Biochemist: A tryptophan sits on a helix amid the hydrophobic residues of this site. The target is a type II toxin-antitoxin system VapC family toxin from Myxococcales, and the binder is an 82-residue minibinder.

Target sequence: MRLLLDTCALLWFVDDADQLSATARQQLADGDNEVFVSVASYWEIVIKYHKGRLELPCEPDEWFSAAVAEDALLDVEAPDITALHRLGSPGEHKDPFDRLLIATASRLDLAIVTSDVRFAPYGVKVVW

Starting binder: MSEEERERLREFLRRLIRQSAGQAPVLLYLLENGVSEEDLRSRLESLERLAERNFPDEETRRQVERFRESVEEAIRRYRARQ

Predicted structure:
Amino acid sequence: MRLLLDTCALLWFVDDADQLSATARQQLADGDNEVFVSVASYWEIVIKYHKGRLELPCEPDEWFSAAVAEDALLDVEAPDITALHRLGSPGEHKDPFDRLLIATASRLDLAIVTSDVRFAPYGVKVVW
Amino acid sequence: MSEEERERLREFLRRLIRQSAGQAPVLLYLLENGVSEEDLRSRLESLERLAERNFPDEETRRQVERFRESVEEAIRRYRARQ
Repeated sequence: MRLLLDTCALLWFVDDADQLSATARQQLADGDNEVFVSVASYWEIVIKYHKGRLELPCEPDEWFSAAVAEDALLDVEAPDITALHRLGSPGEHKDPFDRLLIATASRLDLAIVTSDVRFAPYGVKVVW
Repeated sequence: MSEEERERLREFLRRLIRQSAGQAPVLLYLLENGVSEEDLRSRLESLERLAERNFPDEETRRQVERFRESVEEAIRRYRARQ
């Protein structure tokens, strides 16, 4: 299975945190699965860290580099932005980083590892 | 940082810059959806310093400059719409 971590799942996976579900943990540990991290999650982490809204043990670039040592990194590309502007209103699902993750998963046929139930209605596979 | 960690970081930066360069529409989308110009510039400046400090080679510098150009283009287009 090809898996894309959402930002929270990535943070919990790297921290080996109890918030990561047993199913997610099992799937991420399965050697037959490929695990991807998006540039959108990197952008979100850097921005939140510099605003003092996210604590990390080191600078985001060092932290993220260590986290991706085991995984392939995918950048977010914009060819689907026009099609995705119709997904939800700004008031319903307004996190721009989540929308970029959904676009990436749809284009590359990835399952998203996330606890957020709002991802499934976009027609992407969800693992939790 | 070990040599292996430096090489992984350099490769990560190259992929990040390649995928972001010429992607001004994605950066504009972020600006239109609540990511500030300050946030985008702060990220660019952080990336520039990291590349300069760790393993700045000419190819990495050129890729960082392409990303900088994409950021500036997105900001120009955003401001033109205001």

Structural biologist: The structures and binding effects we discuss are all computed, and none is measured.

Biochemist: What does R43V do, in the binder's third helix?

Structural biologist: Predicted affinity increases greatly. The arginine lies against target Y42 and W43, whereas valine nestles among W43, V46 and I47. Binder L9, F12 and Q23 also gain contacts. A compact nonpolar side chain probably suits this greasy patch better than a long, charged one. This design becomes the parent.

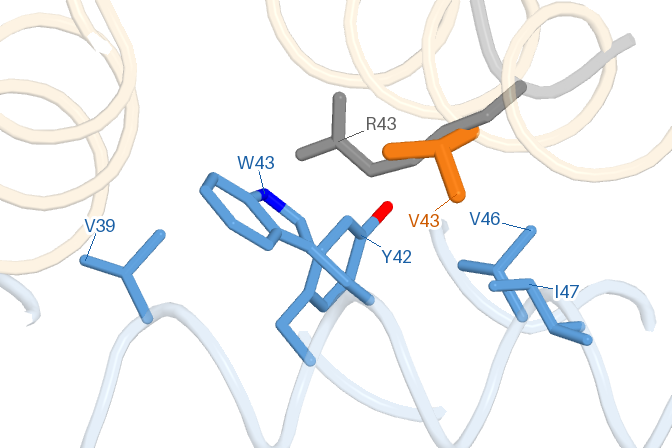
R43V beside target V39, Y42, W43, V46 and I47, with the old side chain gray, the new one orange and target residues blue. These views use one predicted model apiece and draw its polar contacts as dashes; the description keeps to bonds found in a majority of the models.

Biochemist: And V43M+R77E?

Structural biologist: The pair is predicted to be tolerated, without advantage, so the parent stays. Methionine keeps target W43 and I47 but misses V46. Binder position 77, in helix 4, has no lasting target contact with either charge.

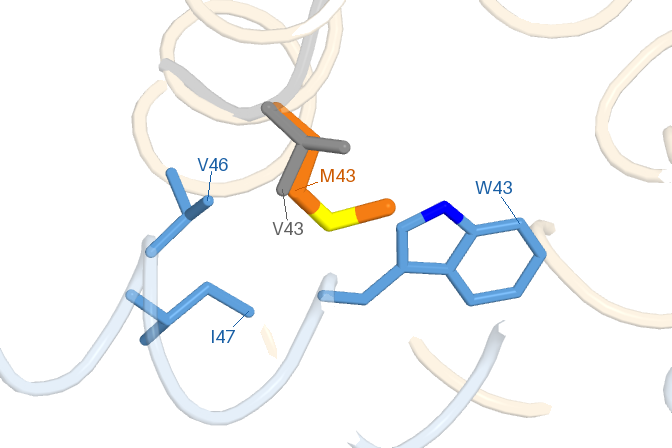
V43M with target W43, V46 and I47.

Biochemist: What about D39Y+R49K in helix 3?

Structural biologist: Predicted affinity hardly moves, and neither is kept. Tyrosine gives up the salt bridge to target K51 but rests against I47, H50 and K51. Lysine still touches target D61, without the arginine's bridges to E59 and D61. Added packing may offset the lost charge pairs.

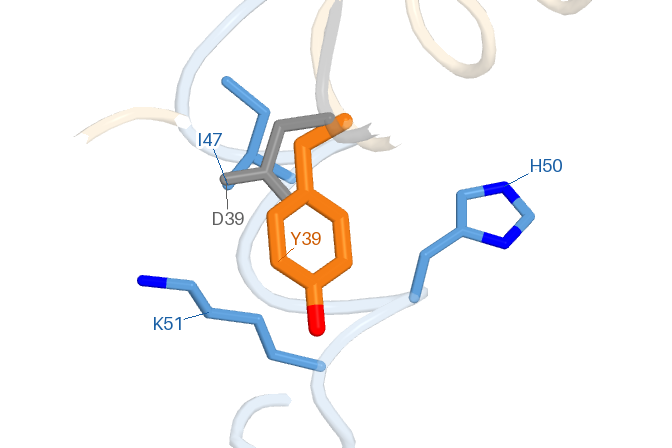
D39Y with target I47, H50 and K51.

Biochemist: How does F12L+Q19E fare, in helix 1?

Structural biologist: It is expected to neither help nor hurt, so the parent stands. Leucine retains target V68 and D75 but loses F64, L74 and V76. Glutamate stays beside target A78, losing the hydrogen bond to its backbone and the V76 contact. Binder S20 gains target W43, which may compensate in part.

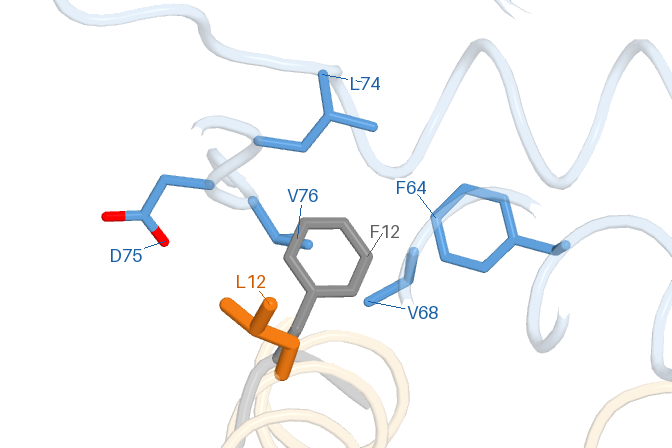
F12L with target F64, V68, L74, D75 and V76.

Biochemist: And N33Q in helix 2?

Structural biologist: It is predicted to be harmless, but is not adopted. The longer amide meets target P96 just as asparagine does. Elsewhere, binder Y29 loses a hydrogen bond and binder S46 gains one.

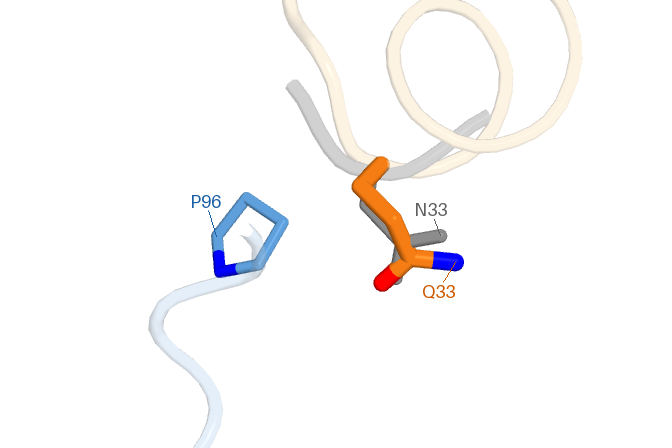
N33Q with target P96.

Biochemist: What comes of R8K+L30I?

Structural biologist: Predicted affinity stays level, and the parent remains. Lysine in helix 1 picks up target A72. In helix 2, leucine touches target W43, P96, F97 and L100, while isoleucine reaches only F97. Their separate effects are unresolved.

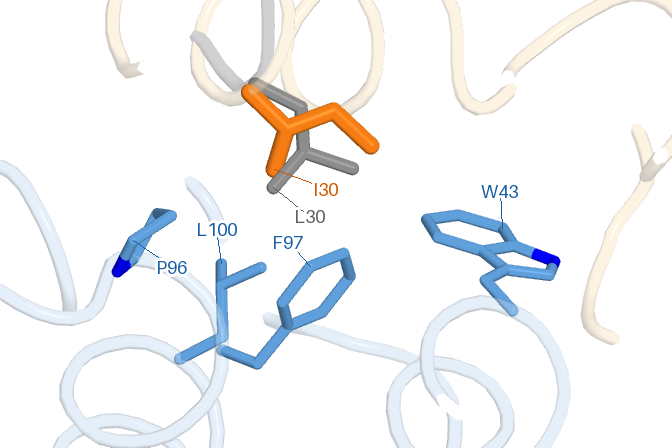
L30I with target W43, P96, F97 and L100.

Biochemist: Next door, what about Y29V?

Structural biologist: This is expected to be about as strong a binder as the parent, which stays. Valine keeps target L84 but gives up P96, L100 and the hydrogen bond to the P96 backbone. The contacts don't explain why that costs so little.

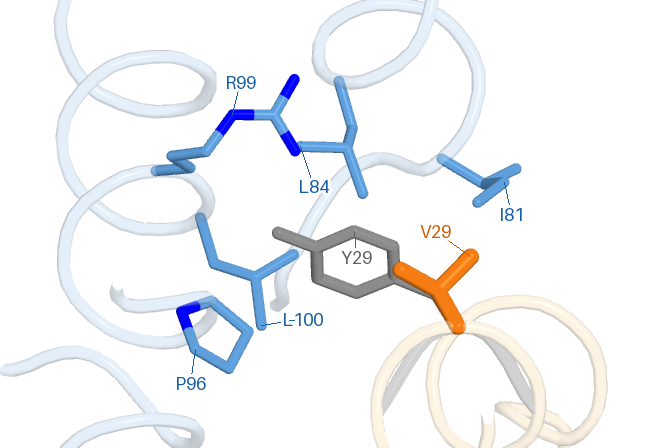
Y29V with target I81, L84, P96, R99 and L100.

Biochemist: And R53Y in helix 3?

Structural biologist: The mutation is predicted to be tolerated, though it is not carried forward. Arginine forms a salt bridge with target D61 and touches E62, while tyrosine only grazes D61. That bridge seems dispensable.

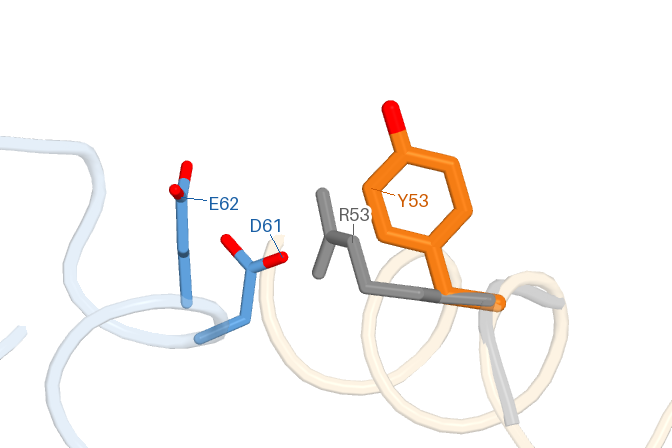
R53Y with target D61 and E62.

Biochemist: What happens with D39I+V43A?

Structural biologist: The pair is expected to hurt, and is dropped. Alanine only brushes target V46, leaving W43 and I47. Isoleucine lies along target I47, H50 and K51, without the salt bridge. An underfilled patch at binder position 43 is a plausible cause, since the D39Y design tolerates losing that bridge, but neither mutation appears alone.

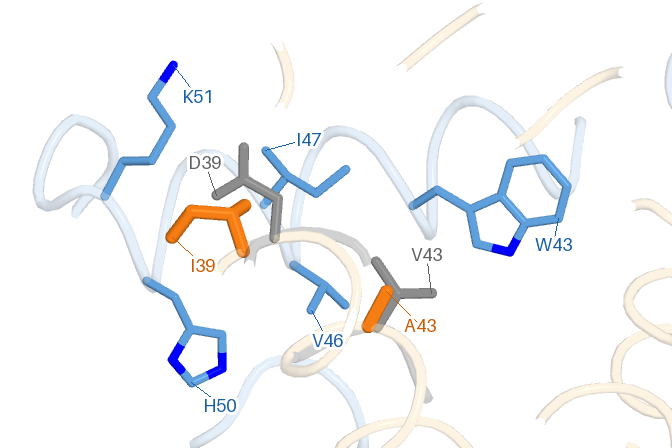
D39I+V43A with target W43, V46, I47, H50 and K51.

Biochemist: How about S46L, a turn along that helix?

Structural biologist: Predicted affinity is essentially unchanged, so serine stays. Leucine trades the hydrogen bond to target Y42 for contact with D61, keeping V46. Binder helix 1 gains contacts while R49 and R53 lose some, perhaps evening things out.

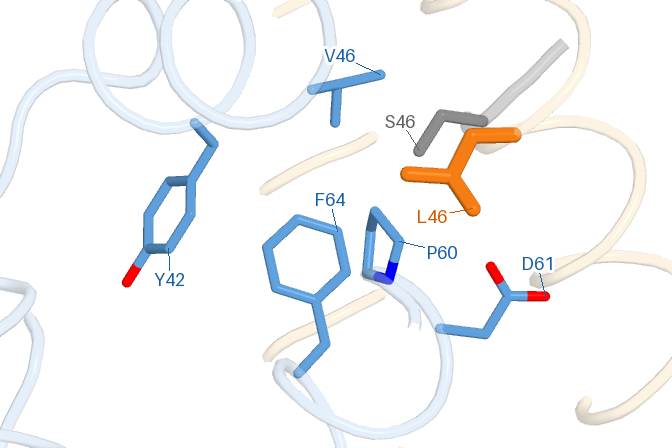
S46L with target Y42, V46, P60, D61 and F64.

Biochemist: And S42R+V43M?

Structural biologist: Together they are predicted to be harmless, with no gain to displace the parent. Arginine, like serine, sits against target H50. Methionine again covers target W43 and I47, suggesting that this patch accepts more than one nonpolar shape.

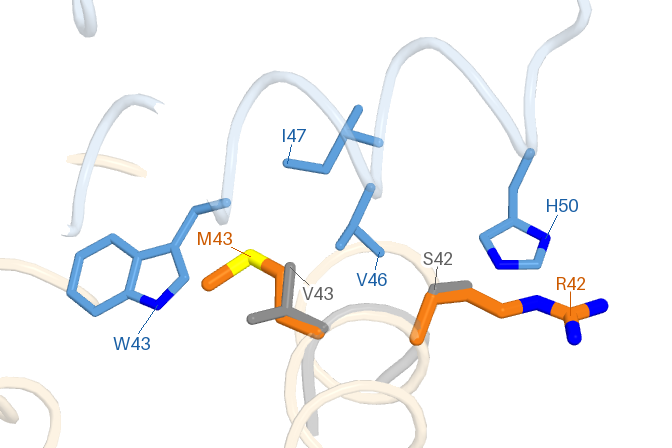
S42R+V43M with target W43, V46, I47 and H50.

Biochemist: What does F12Q+P25D do?

Structural biologist: It leaves predicted affinity about the same and is set aside. Glutamine loses most of the ring's packing but keeps target V68 and hydrogen-bonds to the V76 backbone. Aspartate in helix 2 scarcely reaches target I81, where proline rests. New polar links from binder R15 to target V76 and E77 may compensate.

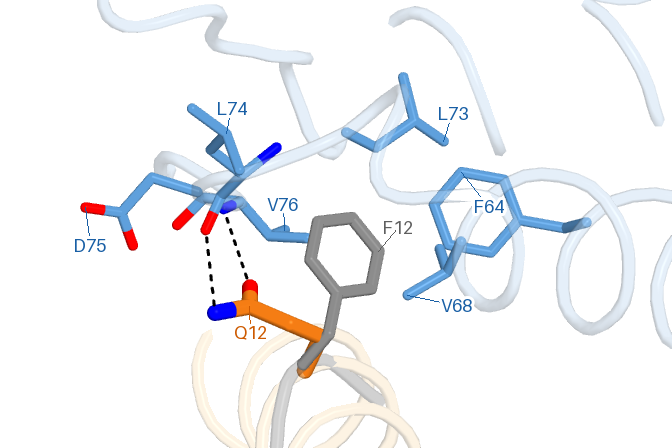
F12Q with target F64, V68, L73, L74, D75 and V76.

Biochemist: And M1G, at the binder's amino terminus?

Structural biologist: It is predicted to be neutral, and the parent holds. Methionine only skims target A69 and glycine makes no persistent contact, so there seems little to lose.

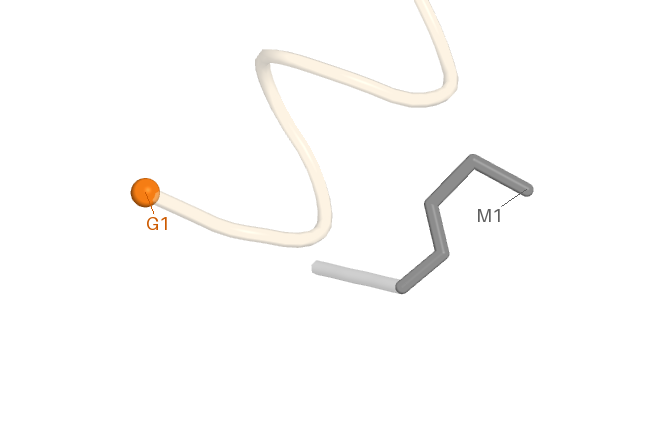
M1G, with the old binder overlaid on the new pose and no target residue near enough to draw.

Biochemist: What about P25I?

Structural biologist: Isoleucine is expected to bind much as proline does, and is not kept. Both lean on target I81, so one nonpolar contact apparently substitutes for another.

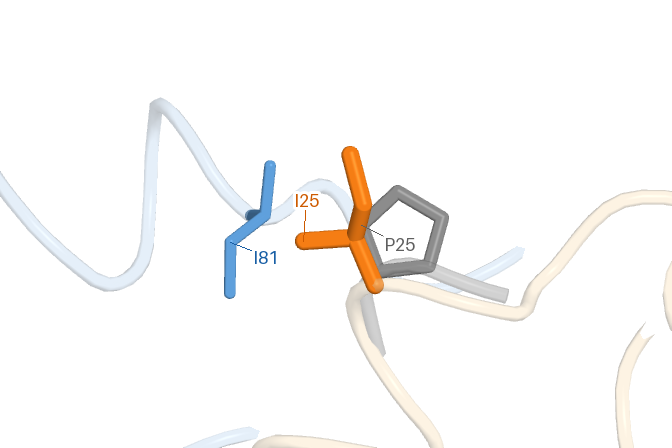
P25I with target I81.

Biochemist: How does F12Q do alone?

Structural biologist: It is predicted to be tolerated, again without replacing the parent. Glutamine touches target V68 and hydrogen-bonds to D75 and the V76 backbone. Those bonds may make up for the lost aromatic packing, including that with target F64 and L74.

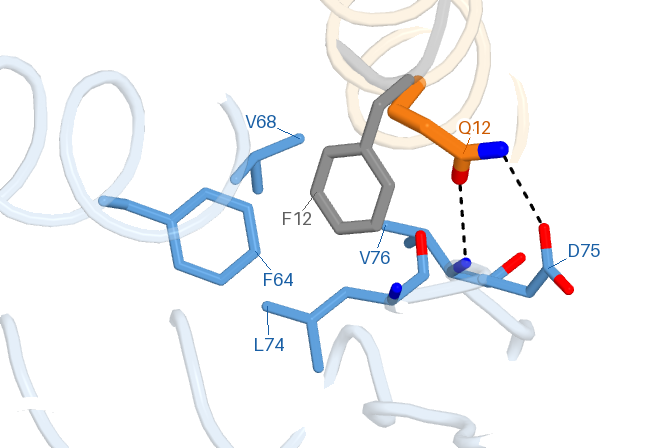
F12Q with target F64, V68, L74, D75 and V76.

Biochemist: And L16F+L50M?

Structural biologist: This design is expected to be a stronger binder, and becomes the parent. In helix 1, phenylalanine keeps target V39, Y42 and F64, exchanging V76 for S38. In helix 3, methionine keeps target D61 and adds Y42. Binder Q19 also gains hydrogen bonds to target D75 and the V76 backbone. Fuller packing around the Y42 ring may explain the gain, though neither mutation can be credited separately.

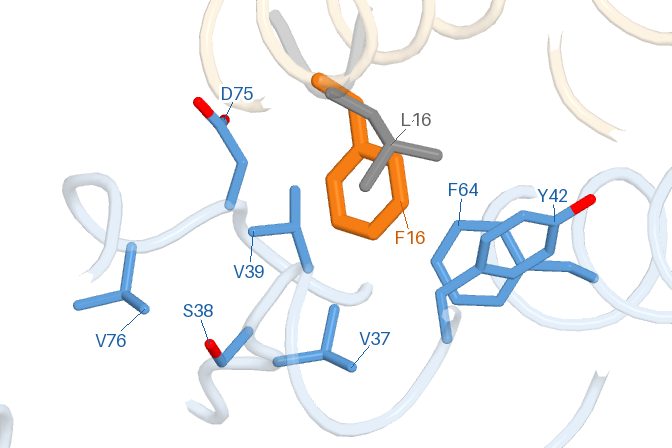
L16F with target V37, S38, V39, Y42, F64, D75 and V76.

Biochemist: Which design is best overall?

Structural biologist: R43V+L16F+L50M. Its predicted affinity is far above the starting binder's, and its interface is modelled with confidence.

Final binder: MSEEERERLREFLRRFIRQSAGQAPVLLYLLENGVSEEDLRSVLESLERMAERNFPDEETRRQVERFRESVEEAIRRYRARQ

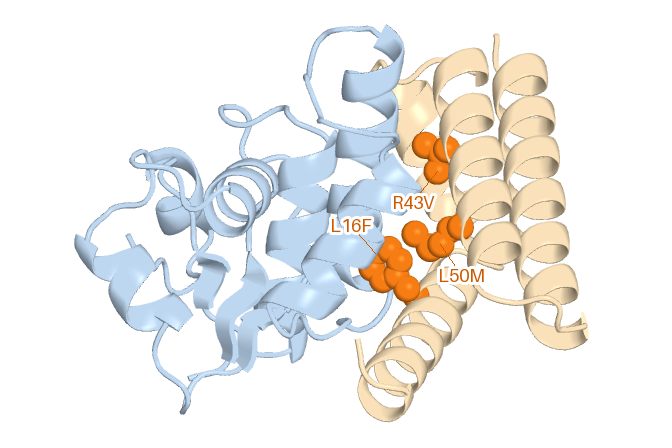
The final complex, with the target pale blue, the binder pale orange and the side chains from R43V+L16F+L50M as orange spheres.

Biochemist: So what does this target want from a binder?

Structural biologist: The predictions favor nonpolar cover around target Y42 and W43. The clearest preference is valine at binder position 43, against target W43, V46 and I47, with methionine tolerated. They also favor aromatic F16 together with flexible, nonpolar M50, both meeting target Y42.

Around that core, binder V26, L27 and L30 add hydrophobic contact with target W43, and binder Q19 offers an amide to target D75 and V76. Binder position 12 accepts either nonpolar packing or hydrogen bonding, position 29 tolerates a smaller side chain, and the salt bridges from binder D39, R49 and R53 each appear replaceable. The choices to avoid, on these predictions, are arginine at binder position 43 and alanine there in combination with D39I.